Side-chain replacements in a minibinder against a bacterial RNA-binding protein

The binder covers a patch of this bacterial RNA-binding protein made of short strands, the loops beside them and the edge of a helix. Hydrophobic side chains and a tyrosine lie among lysines and exposed backbone groups. The binder is a helical protein of 84 residues that meets this surface mainly through its second helix and the preceding loop. All structures and outcomes here come from computational prediction, and none has been measured experimentally.

Target sequence: MNECDMRVGSIVLSTQGRDKGNYFLVVAVEKGFVYLADGGMRKLSQPKKKNVRHVSDSGKVVDAIAVKLLAKQKVFDSEVKSALRQFQQESGE

Starting binder sequence: MEESRKEVIKIIKAFSKNLKEPALKDLALTKAAEDLSVVIEKLEKEGASAKEIKRYKKLYEAADKMDLEKSKRLAKKVLKKLEQ

In silico complex, binder last:
């Protein structure tokens, strides 16, 4: 089993396609795929499905958003956008 | 008001698209309920009829309760009315 587990709330980097180099928050998972949003161009209402081979796990999980998503609570696009911005500032991106 | 009705259409189409992915079921329902609550308030302020508002509120309530089958049925009905 792979020990690099992406889960709801994980920040991941796209490594393929038009959005290569962009960070996203994982909003849902299934075997082999993740569903991504960034709160900007890729809003929570229109997540992008990506093969796990086409993303790289940053290792950061945004617990506050993960808890809300798993509890079926309201999450705003601005929350996702702010979390990604903060992560990129902390990582020097 | 016409712009708010277009927003309802967009909400329903996003909901239906997300439901094609079983992994998105819960997010689709919660996001639709959130977006509907906002647009329903707009339509009330703009003077939409009680009958129209009731139709949207029924869909909102079904989605808020996570009732997938009722939400699908009501979404179809609302979309049909708006695209007549």

Each mutant is made from, and compared with, the best design so far, called the template. Replacements always refer to the binder.

1. N18L and L27M are made together. In the starting design, binder N18 hydrogen-bonds to the backbone of target S45, and binder L27 packs against target V27. The mutant underperforms the template by a wide margin in silico, and no reliable complex is predicted. Leucine cannot make the asparagine's side-chain hydrogen bond, and methionine is more flexible than leucine, so either replacement could be responsible.

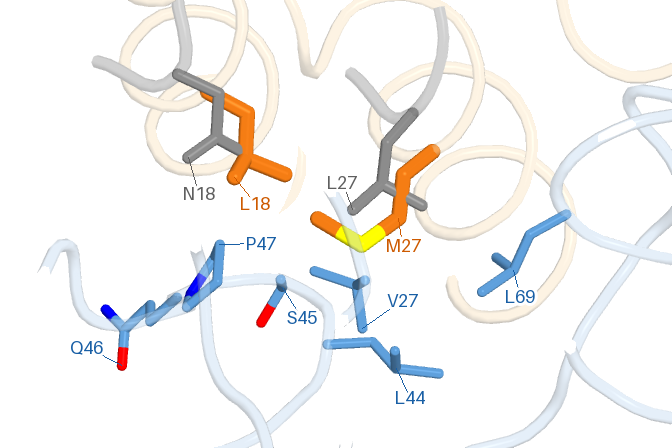
N18L and L27M near target V27, S45 and P47, with old side chains in gray, new ones in orange and target residues in blue. In every panel, a dashed line is a polar contact in that particular model; a bond that most other predictions lack is treated as absent in the text.

2. A23G removes the methyl group that the binder's second helix rests against target Y35. In silico, this mutant badly underperforms, and its position on the target becomes uncertain. Glycine probably costs both the close fit to the ring and some stability at the start of the helix.

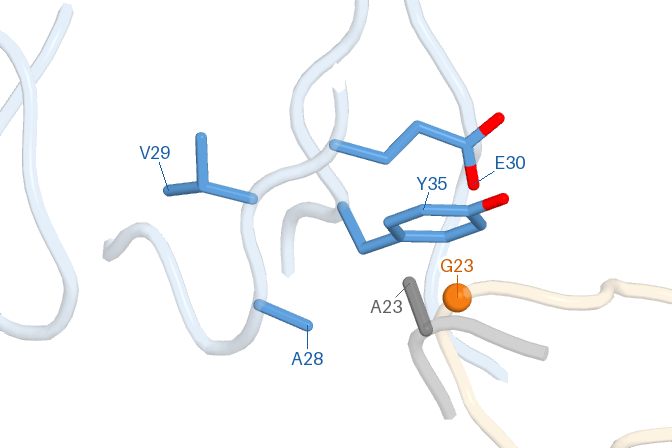
A23G beside target A28, E30 and Y35.

3. D26G replaces a binder aspartate that lies against target K72 and forms a salt bridge with it. The result falls far below the template in silico, with no dependable docking arrangement. Losing the charge pair is a plausible cause, although glycine may also loosen the helix.

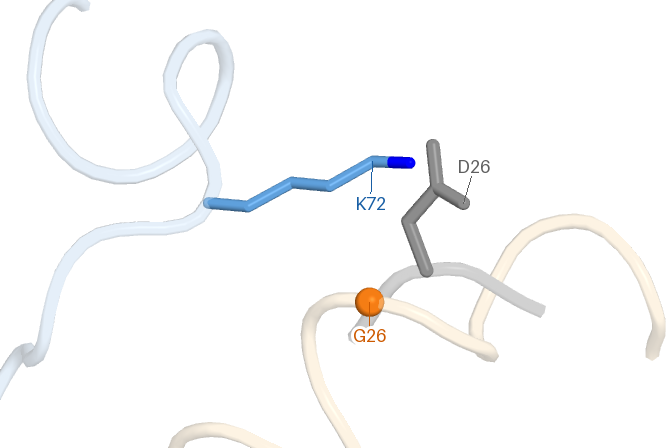
D26G and target K72.

4. L27I and D35W change the leucine on target V27 and a binder aspartate that only grazes target S45. The pair underperforms in silico, and the complex cannot be modelled with confidence. Isoleucine branches closer to the backbone than leucine, while tryptophan adds bulk at the rim. Either might disturb the fit.

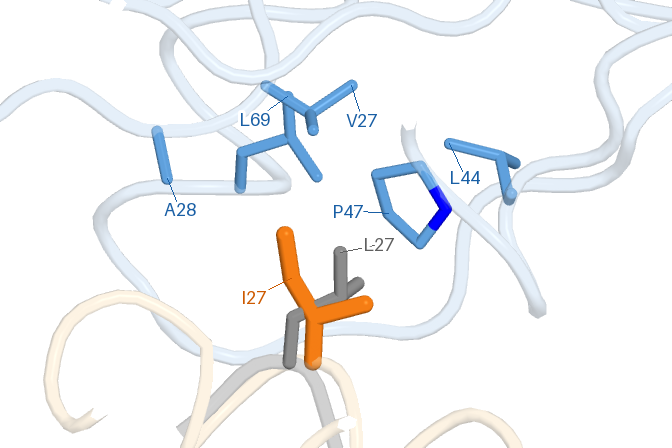
L27I among target V27, L44, P47 and L69.

5. T30V swaps a hydroxyl for a methyl on a binder residue that packs against target K72. This mutant greatly outperforms the template in silico. The valine keeps that contact, and binder K31 gains a hydrogen bond to the backbone of target V75. A nonpolar group of nearly the same shape probably suits the hydrocarbon stem of the target lysine better, and may let the helix settle against that loop. T30V is carried forward in the new template.

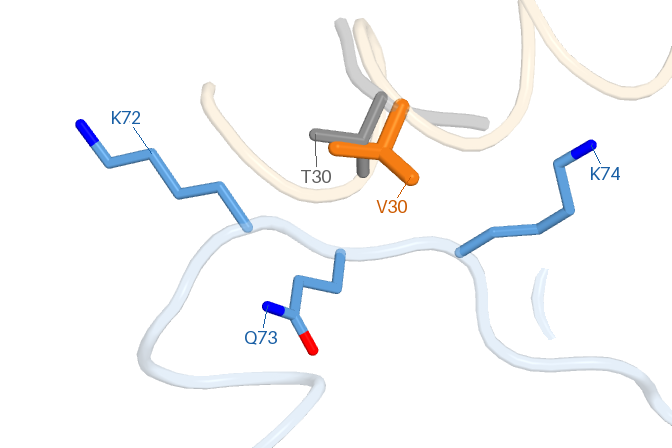
T30V next to target K72, Q73 and K74.

6. M66F puts an aromatic ring on a binder loop, where methionine just brushes target K72. The mutant underperforms heavily in silico. The phenylalanine does pack on the target lysine, so the contacts do not explain the loss. A rigid ring may fit the binder's own structure less well.

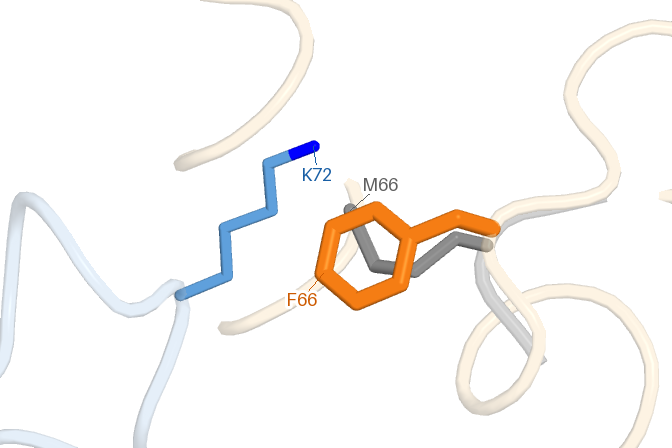
M66F and target K72.

7. L24R alters the binder leucine that packs against target Y35 and P47. In silico, the mutant trails the template by a long way and has no well-defined placement. The two target rings offer a largely nonpolar surface, which probably accommodates a long, charged side chain poorly.

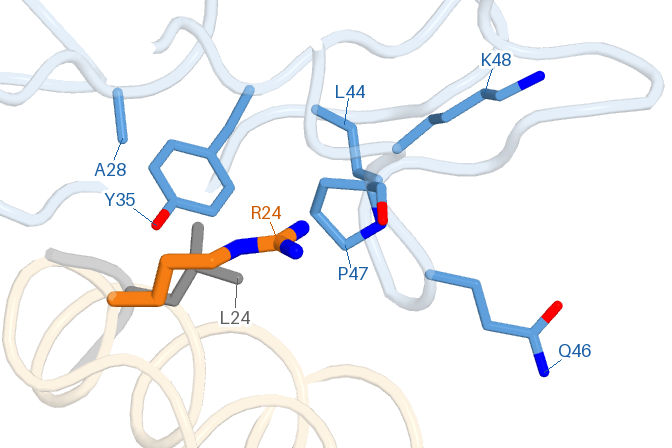
L24R, overlaid on the template's pose, near target Y35 and P47.

8. D35N neutralizes the binder aspartate at the fringe of target S45. Mutant and template perform about equally in silico. The asparagine makes the same glancing contact, which suggests that the charge here matters little. The template keeps its aspartate.

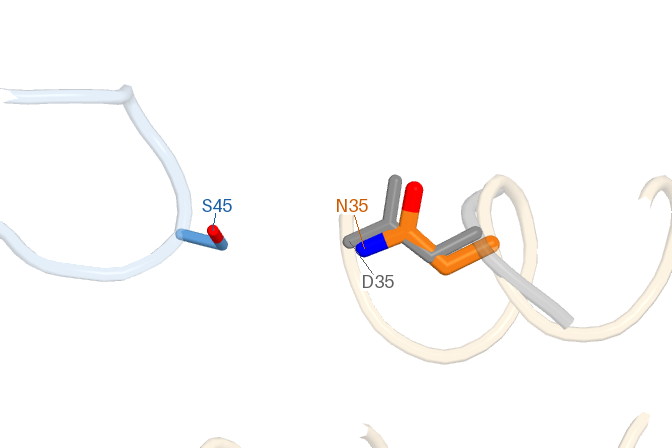
D35N beside target S45.

9. E21L and L24N change neighbors around target Y35. Binder E21 packs on and hydrogen-bonds to that tyrosine and forms a salt bridge with target K49, though it also sits near the like charge of target E30. Binder L24 lies on target Y35 and P47. The mutant severely underperforms in silico, yielding no convincing complex. Polar bonding is removed at one position and hydrophobic bulk at the other, and their effects cannot be separated.

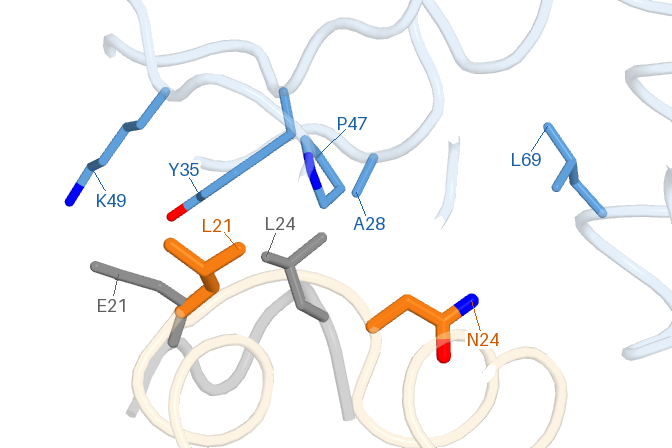
E21L and L24N, overlaid on the template's pose, near target Y35, P47 and K49.

10. D26Y and K31Y introduce two tyrosines. Binder D26 pairs with target K72, while binder K31 packs on target L44 and hydrogen-bonds to the backbone of target V75. Together they underperform by a large margin in silico. Binder Y26 still touches target K72, binder Y31 lies against target L44 and S45, and binder V30 now also reaches target K74. The salt bridge and the backbone hydrogen bond are both gone, however, and the added packing apparently does not make up for them.

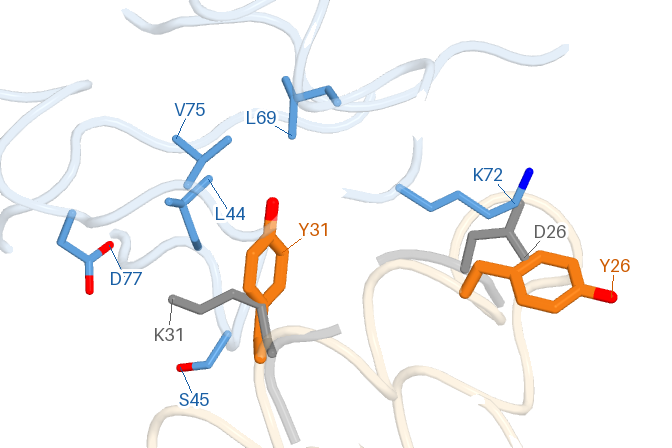
K31Y and D26Y with target L44, S45, K72 and V75.

11. E34Q and V38A are combined. Binder E34 packs against target K74 and F76, whereas binder V38 has no persistent contact with the target. The mutant clearly outperforms the template in silico. The glutamine stays on target K74, no longer packs on target F76, and hydrogen-bonds to the backbone of target V75; the alanine makes no lasting contact. An amide can donate a hydrogen bond where a carboxylate cannot, making E34Q an attractive explanation, but neither replacement is tested alone. Both join T30V in the template.

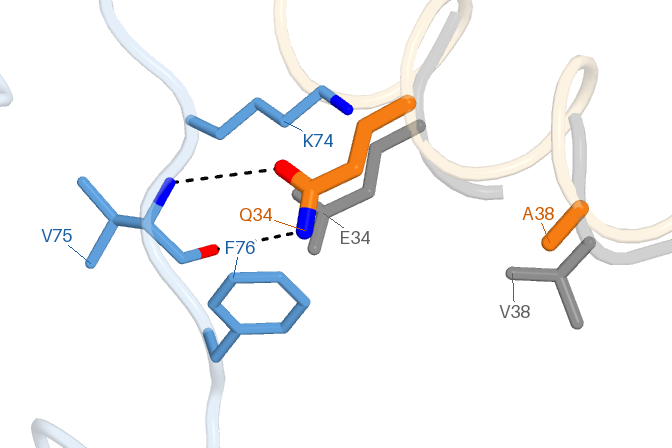
E34Q and V38A, shown with target K74, V75 and F76.

12. L24E and K31R replace the binder leucine on target Y35 and P47, and the binder lysine that contacts target L44 and the V75 backbone. In silico, the combination underperforms sharply, with no trustworthy binding mode. Glutamate would put a charge on a nonpolar patch, consistent with the other polar replacements at binder position 24. Arginine keeps the lysine's charge but has a broader tip, and its own effect is unknown.

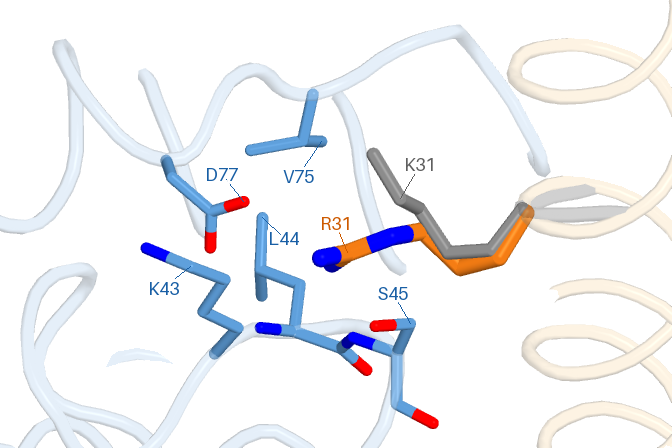
K31R, overlaid on the template's pose, near target L44, S45, V75 and D77.

13. V30W and Q34Y enlarge the binder valine on target K72 and the binder glutamine that contacts target K74 and the V75 backbone. The mutant does far worse than the template in silico, and the prediction settles on no clear complex. Large rings on successive helical turns may crowd the target loop, and the amide that bonded to its backbone is removed.

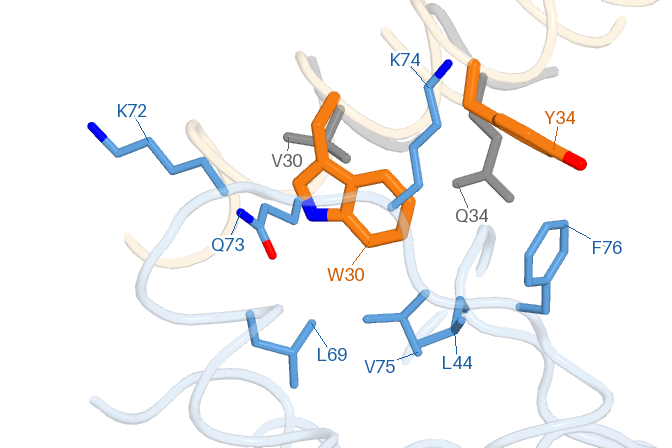
V30W and Q34Y along the target loop from K72 to F76.

14. L27M is now made alone, replacing the binder leucine on target V27. It underperforms strongly in silico. The methionine touches both target V27 and P47. Binder K31 meanwhile packs on target S45 and forms a salt bridge with target D77, but loses its hydrogen bond to the V75 backbone. The longer, unbranched side chain may shift the helix, trading that bond for less useful contacts. Being hydrophobic is apparently not enough at this position.

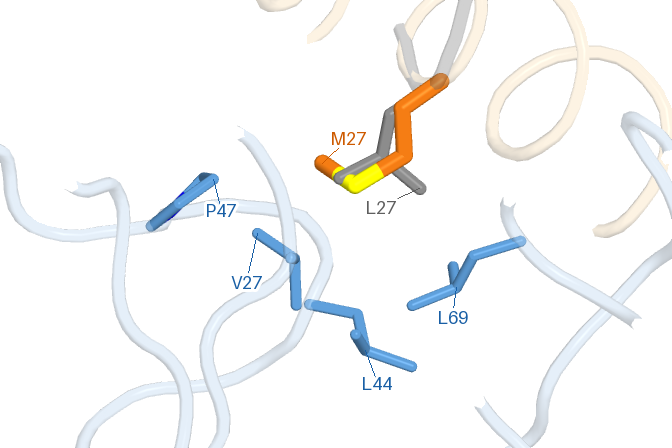
L27M among target V27, L44, P47 and L69.

15. N18L and L27R change the binder asparagine bonded to the backbone of target S45 and the binder leucine on target V27. Here the mutant lands far behind the template in silico and is not docked with any certainty. Arginine would bring a charge into hydrophobic surroundings. N18L removes a hydrogen bond, but both mutants carrying it also alter binder L27, so its cost is unresolved.

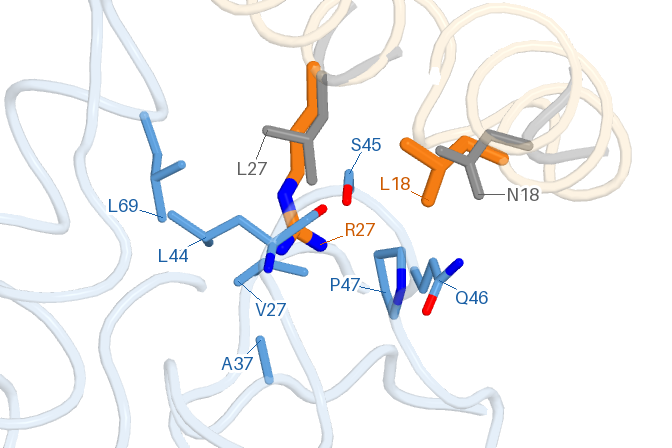
L27R and N18L, overlaid on the template's pose, near target V27, S45 and P47.

16. L27K and D35G replace the leucine against target V27 and the peripheral aspartate near target S45. The pair underperforms drastically in silico, without a credible complex. Lysine is charged and lacks leucine's branched shape, so it probably fits this site poorly. Glycine may additionally weaken the helix.

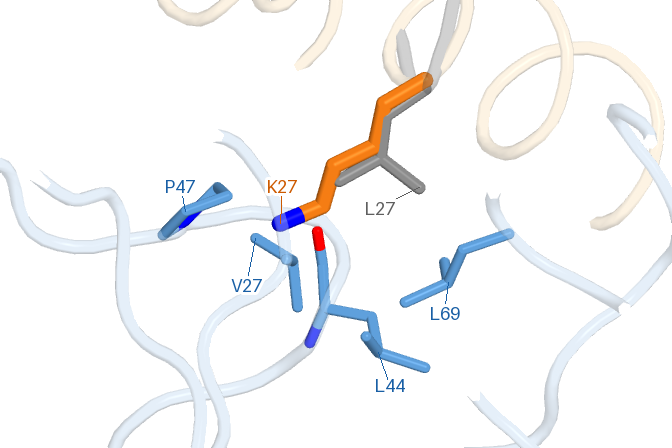
L27K, overlaid on the template's pose, with target V27, L44, P47 and L69.

17. A23K puts a long, charged side chain where binder alanine meets target Y35. In silico, it greatly underperforms the template, leaving the binder's placement unresolved. Taken with A23G, this suggests a snug site that benefits from a methyl group but has little room for lysine.

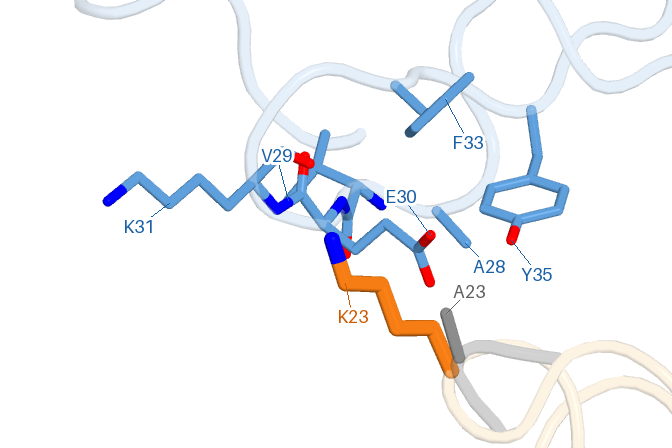
A23K, overlaid on the template's pose, near target A28, E30 and Y35.

18. E21Q and D26E are conservative replacements. Binder E21 contacts target Y35 and pairs with target K49 close to target E30, while binder D26 pairs with target K72. The mutant underperforms in silico, plainly but not drastically. The glutamine still packs on target Y35 and hydrogen-bonds to it and to target K49, but both the salt bridge and the nearby like-charge pairing disappear. Binder E26 preserves the bridge to target K72, and binder A23 now touches target E30. The lost charge pair may outweigh the relieved repulsion, or the longer acid at binder position 26 may fit less well.

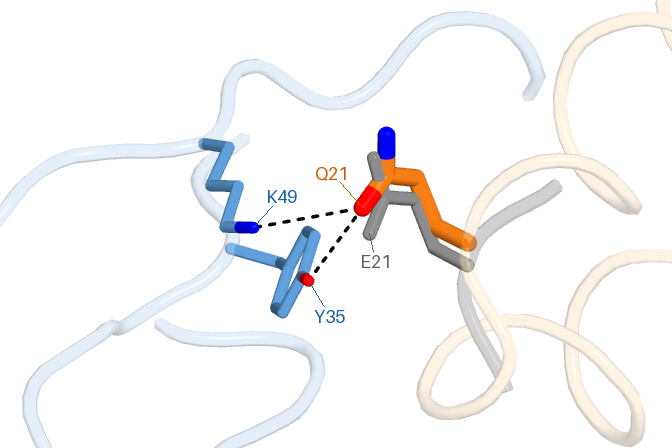
E21Q with target Y35 and K49.

The best design overall is mutant 11, carrying T30V, E34Q and V38A. It far outperforms the starting design in silico, and its interface is predicted with confidence.

Final binder sequence: MEESRKEVIKIIKAFSKNLKEPALKDLALVKAAQDLSAVIEKLEKEGASAKEIKRYKKLYEAADKMDLEKSKRLAKKVLKKLEQ

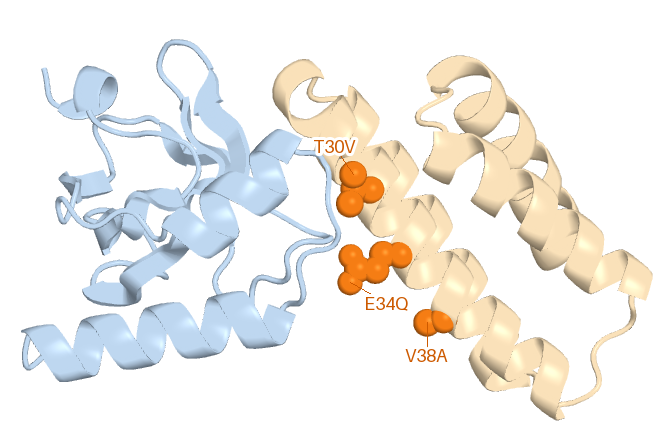
The whole final complex, with the target pale blue, the binder pale orange and the side chains that differ from the start as orange spheres.

The predictions favor a closely fitted nonpolar center on the binder's second helix: alanine at 23 against target Y35, leucine at 24 on target Y35 and P47, leucine at 27 on target V27, and valine at 30 along target K72. Around that center they favor acids at binder positions 21 and 26, paired with target K49 and K72. They also favor side chains that bond to exposed target backbone, with binder K31 and Q34 reaching V75 and binder N18 reaching S45. The evidence for binder positions 18, 21, 31 and 34 is less direct, because each is changed only alongside another. At the rim, binder position 35 accepts aspartate or asparagine, and methionine is preferred to phenylalanine at 66.

The same predictions argue against glycine at binder positions 23 and 26, charge in the nonpolar center, large aromatics along the target's K72 loop, and even methionine at binder position 27. On this surface, extra packing does not by itself improve predicted binding, and it is a poor trade when a salt bridge or backbone hydrogen bond is lost.